# Substitutions in a minibinder directed at a bacterial acylphosphatase

The target is an acylphosphatase from Lentisphaerota, a member of a family of small enzymes that hydrolyse acyl phosphates. The site considered here comprises a glycine-rich loop, the helix that follows it and a neighbouring hydrophobic patch.

Target sequence: MRKDNISFWGDKNMEVAYKVTIRGRVTGVGFRYSALDKAGEFKTIRGYVRNADYGEVEAWVQGDRKEVDMMLEWLKAGPCMARVDHFSFVEEKRDPSMTSFDII

Starting binder, of 91 residues: DEDEVDEDDFNDLWYFLAIFAARMARRRGDRRRPPFARVRPGEAPPAAAAAETLRDVDDVLARSRLSGRQRRRLRRTGRRLRRAARRRFGQ

All structures and binding outcomes described here are computed predictions, and none has been measured experimentally.

At the start, the binder's first helix supplies most of the interface. Its D12 hydrogen-bonds to the backbone of the target loop at G28, V29 and G30, and both D9 and D12 form salt bridges with target R32. Along the target helix, binder F16 lies against Y33, S34 and D37, while binder R23 pairs with D37. Binder Y15, I19, F36 and P41 cover the patch formed by target C80 and M81.

## The first helix and its surroundings

Trial 1 combines F16I, R69K and Q70F. In the starting binder, F16 rests on the target helix, R69 grazes target D102 and Q70 lies against target L36. Predicted binding is weaker, and the variant cannot be placed reliably on the target. Isoleucine may cover the helix less well than an aromatic ring, although its effect is not isolated.

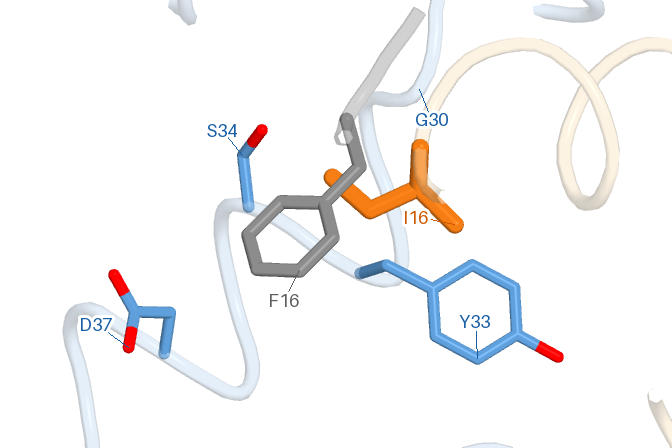
F16I beside target Y33, S34 and D37, with the old side chain in gray, the new one in orange and target residues in blue. Each close-up shows one of several predicted models, with close polar atoms joined by dashes; the text follows the consensus of the predictions, so the two can differ.

Trial 2, again made from the start, introduces F16D, F36N and T77V. Besides the ring at position 16, it replaces one that covers target C80 and M81, and a threonine at the edge of target Y33. The predicted effect is negative, with no dependable binding arrangement. Exchanging both aromatic residues for small polar ones probably sacrifices buried hydrophobic surface.

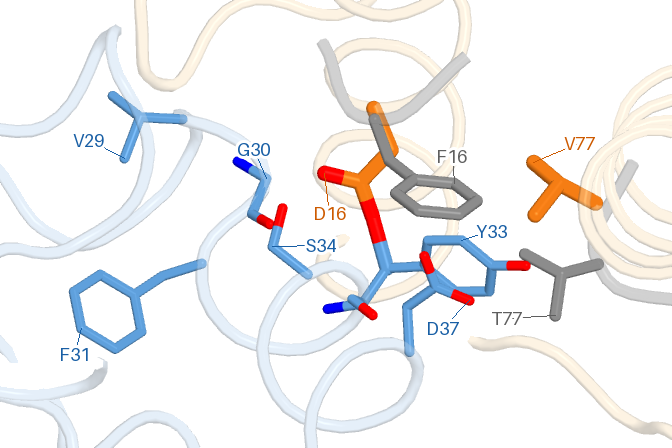
F16D and T77V, shown with target residues including Y33, S34 and D37.

In trial 3, L13M alone replaces a leucine that only brushes target Y33. Predicted binding is improved, and this variant becomes the current lead. M13 settles against Y33, perhaps because its flexible, unbranched side chain reaches the ring more easily. Elsewhere, binder R65 gains contact with target E41, while D12 loses its hydrogen bond to target G28.

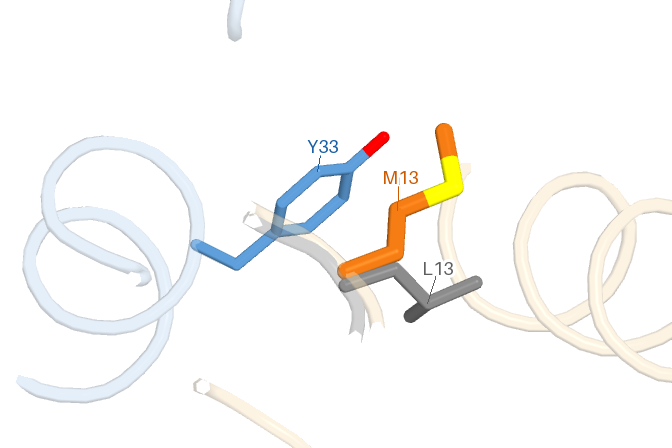
L13M next to target Y33.

Trial 4 adds N11Q, G42Q and T77V. N11 lies against target G28, whereas neither G42 nor T77 has a persistent target contact in the current lead. The modelled interaction gets much stronger, and all three substitutions are carried forward. Q11 hydrogen-bonds to the G28 backbone, plausibly through the reach of its extra methylene, while Q42 and V77 make no lasting contact. Binder S67 gains contact with target L36 and a hydrogen bond to D102, and binder Q70 meets target I103. Binder L66 and L74 leave target D37 and Y33, respectively. The gain cannot be assigned to any one substitution.

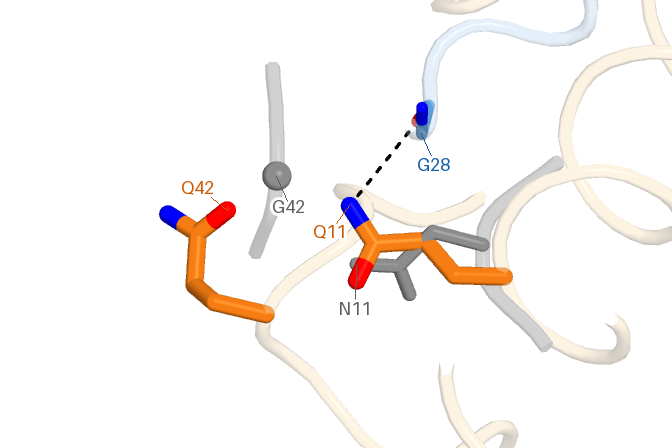
N11Q and G42Q, shown with target G28.

## The acidic residues and the adjoining hydrophobic surface

Trial 5 makes the single substitution D12E. The aspartate hydrogen-bonds to the backbone of target V29 and G30, touches Y33 and pairs with R32. Predicted binding is greatly reduced, and no well-defined complex emerges. Because the charge is preserved, geometry is the likely cause: a loop backbone offers hydrogen bonds in fixed directions, and a longer side chain may carry the carboxylate out of position.

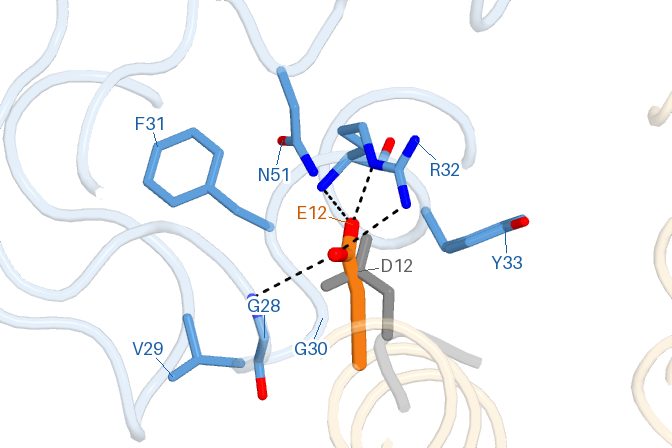
D12E with target residues G28 to Y33 and N51.

Trial 6 brings together D12S, M13F and Y15P, altering the loop-binding aspartate, the methionine on target Y33 and the tyrosine on target V29 and M81. The predicted effect is strongly negative, leaving the binder's position uncertain. Serine lacks the charge to pair with R32, and proline tends to disrupt a helix, so several causes are plausible.

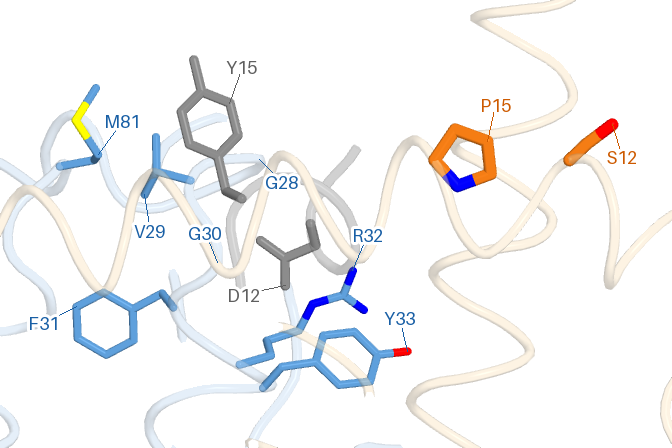
D12S and Y15P near target G28 to Y33 and M81, with the variant superimposed on the earlier design's pose.

In trial 7, D9G removes the other side chain that forms a salt bridge with target R32. Predicted binding is much weaker, and the variant has no reliable placement. The salt bridge may be important, though glycine could also loosen the first helix.

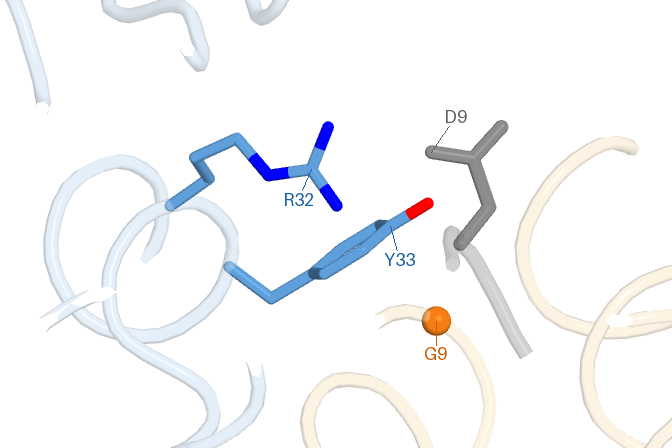
D9G beside target R32 and Y33.

Trial 8 combines M13W, F16E and R65L. M13 and F16 both lie on target Y33, with F16 extending to S34 and D37. Binder R65 rests against target D37, G40 and E41 and makes a backbone hydrogen bond to D37. The modelled interaction gets far weaker, and the new contacts cannot be established. Among the possible reasons, the changes add a negative charge and remove a positive one beside an acidic surface.

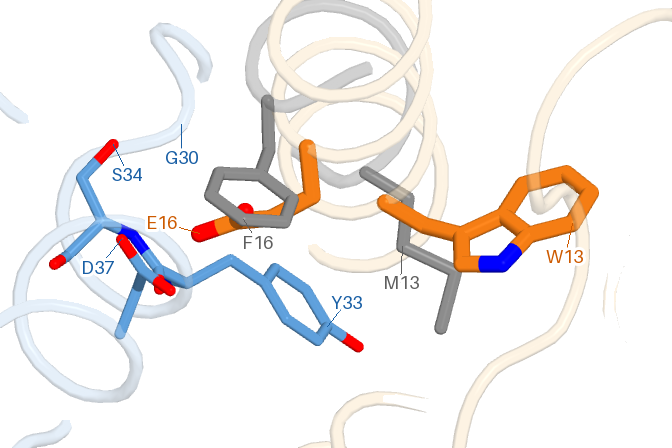
F16E and M13W with target G30, Y33, S34 and D37.

Trial 9 consists of M13L, F36R and V60L. M13 contacts target Y33, F36 covers target C80 and M81, and V60 has no regular partner on the target. Predicted binding is sharply reduced, without a convincing bound arrangement. The return to leucine undoes the substitution of trial 3, and a charged arginine probably suits the hydrophobic patch poorly.

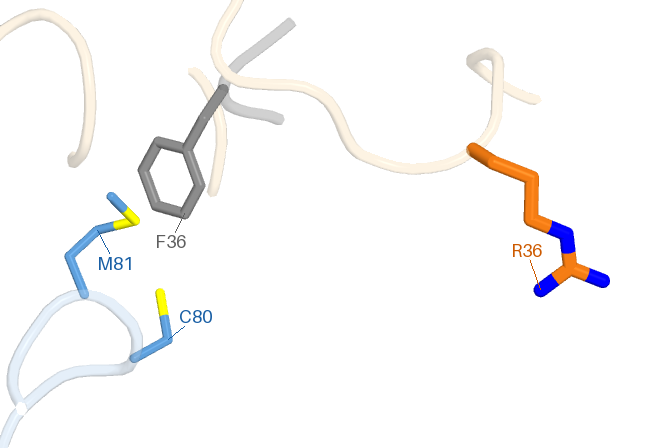
F36R near target C80 and M81, with the variant overlaid on the earlier design's pose.

Trial 10 pairs D12Y, at the aspartate on the target loop, with R65K, at the arginine against target D37, G40 and E41. Predicted binding is far weaker, and the binder's placement is unresolved. Lysine keeps its position's charge, so the bulky, neutral tyrosine is the likelier cause.

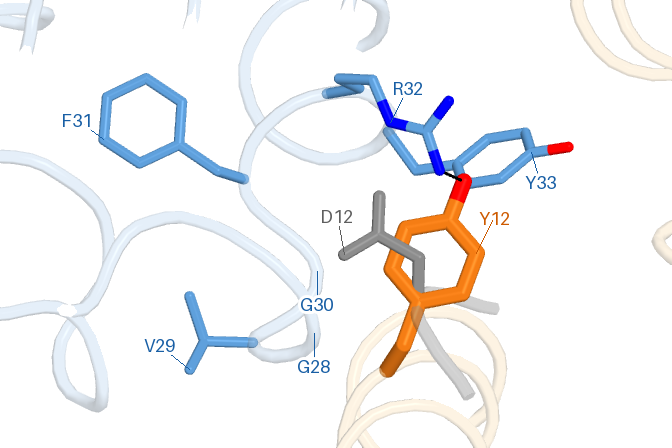
D12Y with target residues G28 to Y33.

In trial 11, D12E lengthens the same aspartate, while F20Y adds a hydroxyl to a ring that skims target D37. The predicted effect is strongly negative, and no trustworthy complex results. D12E behaves this way alone, so the trial says little about F20Y except that it does not compensate.

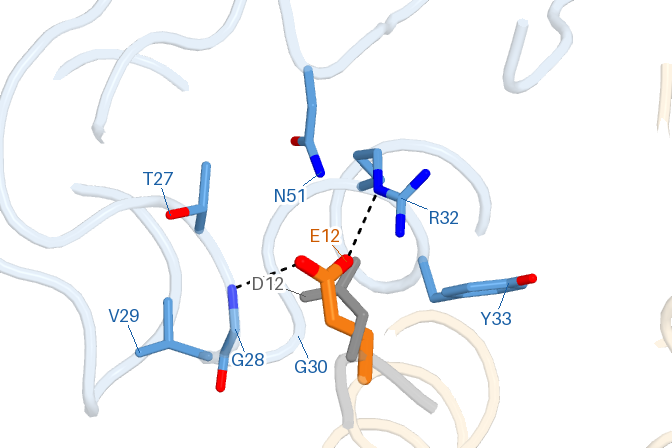
D12E among target T27 to G30, R32, Y33 and N51.

## The third helix and the loop before it

Trial 12 makes R65Y and L66Q in a binder loop, where R65 meets target D37, G40 and E41 and L66 lies on target L36. The modelled interaction becomes much weaker, and its geometry is uncertain. Losing both a positive charge near acidic residues and a hydrophobic contact may be responsible.

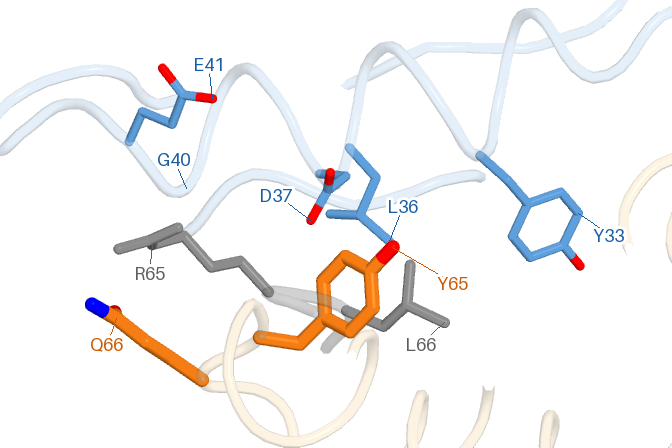
R65Y and L66Q near target L36, D37, G40 and E41, with the variant placed on the earlier design's pose.

Trial 13 shortens side chains through F20T, L66V and Q70S. F20 lightly touches target D37, L66 contacts target L36, and Q70 hydrogen-bonds to target Y33 while lying against L36 and I103. Predicted binding is reduced. T20 makes no sustained contact, V66 touches L36 and D37, and S70 stays on Y33 without the hydrogen bond. Binder L74 regains Y33, but S67 loses target L36 and D102, and R65 loses target E41. The smaller residues probably fill this flank less completely.

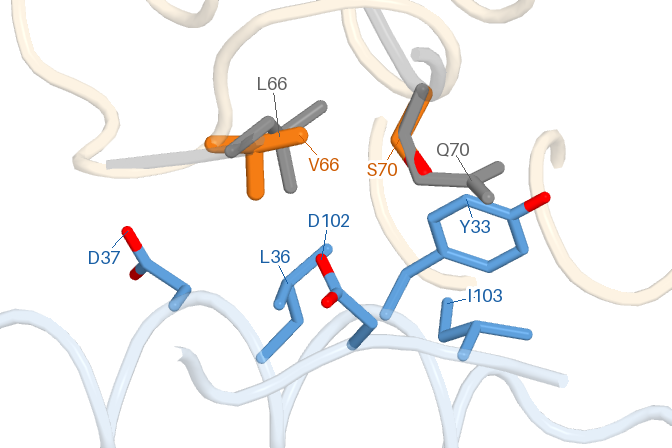
Q70S and L66V with target Y33, L36, D37, D102 and I103.

Trial 14 applies A49V and R73L to the current lead, still that of trial 4. A49, in the second helix, has no stable target contact, and R73 only grazes target Y33. Predicted binding is stronger, and both substitutions are retained. The binder shifts on the target, with L73 resting against target D37 and V49 remaining out of contact. Binder D12 gains contact with target G28, and P41 and Q42 with target R25. In exchange, Q11 and R65 lose their hydrogen bonds, and R65 leaves target G40. Leucine is not an obvious partner for aspartate, so the benefit may come from the overall repositioning, to which either substitution could contribute.

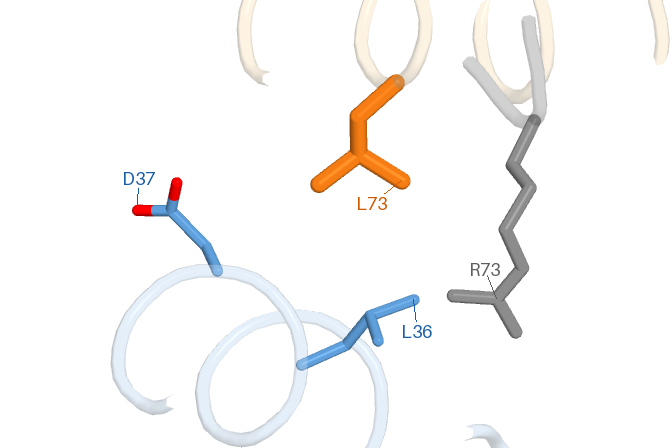
R73L beside target L36 and D37, with the old binder superimposed on the new pose.

## The periphery and the flanks of the interface

Trial 15 introduces A44P, A48E and D58E at positions that do not consistently touch the target. Predicted binding is essentially unchanged, and the current lead is kept. The new residues also stay clear of the target, which probably explains the tolerance.

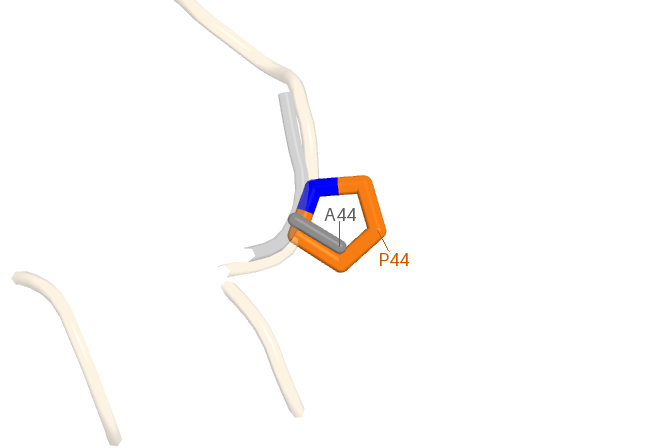
A44P, with no target residue near enough to be shown.

Trial 16 combines F36E, at the ring covering target C80 and M81, with V39L, at a loop position outside the interface. The predicted effect is negative. E36 scarcely reaches the patch, and L39 forms no lasting contact. As with the variants carrying asparagine or arginine at position 36, lost hydrophobic packing is a reasonable explanation.

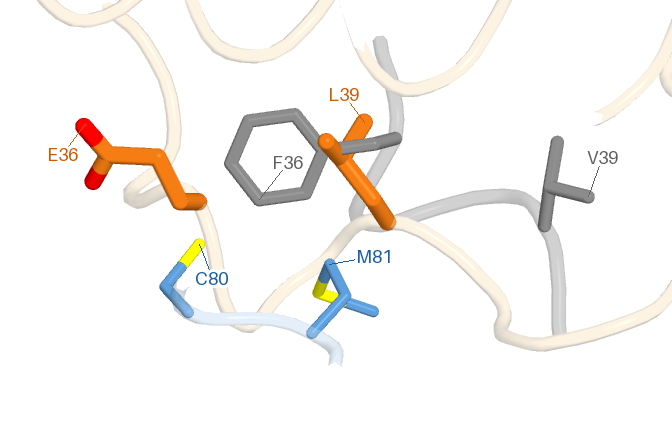
F36E and V39L near target C80 and M81, with the old binder overlaid on the new pose.

In trial 17, Q70H replaces a glutamine that, in the shifted arrangement, only brushes target D37. Predicted binding is much weaker. H70 nevertheless hydrogen-bonds to D37, so the contacts do not explain the result.

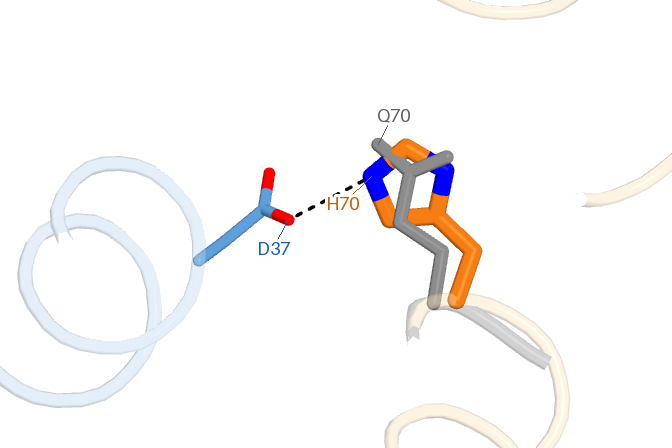
Q70H next to target D37.

## The interface as a whole

The best design is that of trial 14, which carries N11Q, L13M, G42Q, A49V, R73L and T77V. Its predicted binding is much stronger than at the start, and its interface is modelled with confidence.

Final sequence: DEDEVDEDDFQDMWYFLAIFAARMARRRGDRRRPPFARVRPQEAPPAAVAAETLRDVDDVLARSRLSGRQRRLLRRVGRRLRRAARRRFGQ

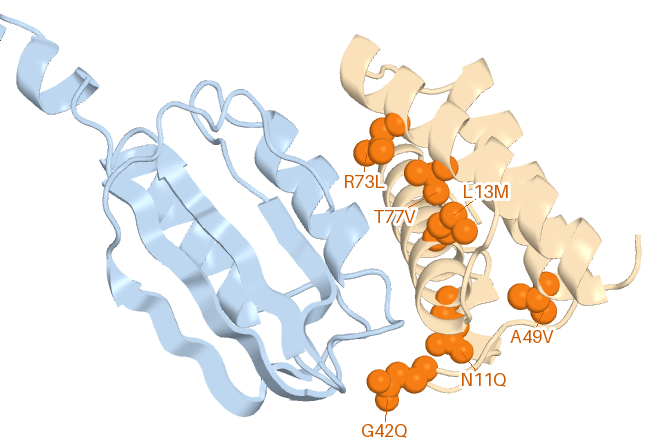
The final complex, with the target in pale blue, the binder in pale orange and side chains that differ from the start as orange spheres.

The predictions favor a binder that presents short acidic side chains to the target's glycine-rich loop and R32. Binder D9 and D12 have the clearest support from single substitutions, and even glutamate fails to stand in for D12. Along the target helix, methionine is preferred to leucine at binder position 13, beside an aromatic F16, while F36 covers target C80 and M81. Every variant lacking F16 or F36 fares worse, although neither is changed alone.

Around this core, the favored design places Q11 on target G28, Q42 on target R25 and T27, R23 and L73 on target D37, and V77 on target Y33, with their individual contributions unresolved. The predictions argue against resizing D12, putting glycine or proline in the first helix, replacing F16 or F36 with polar or charged residues, and placing histidine at position 70, where a new hydrogen bond accompanies much weaker modelled binding.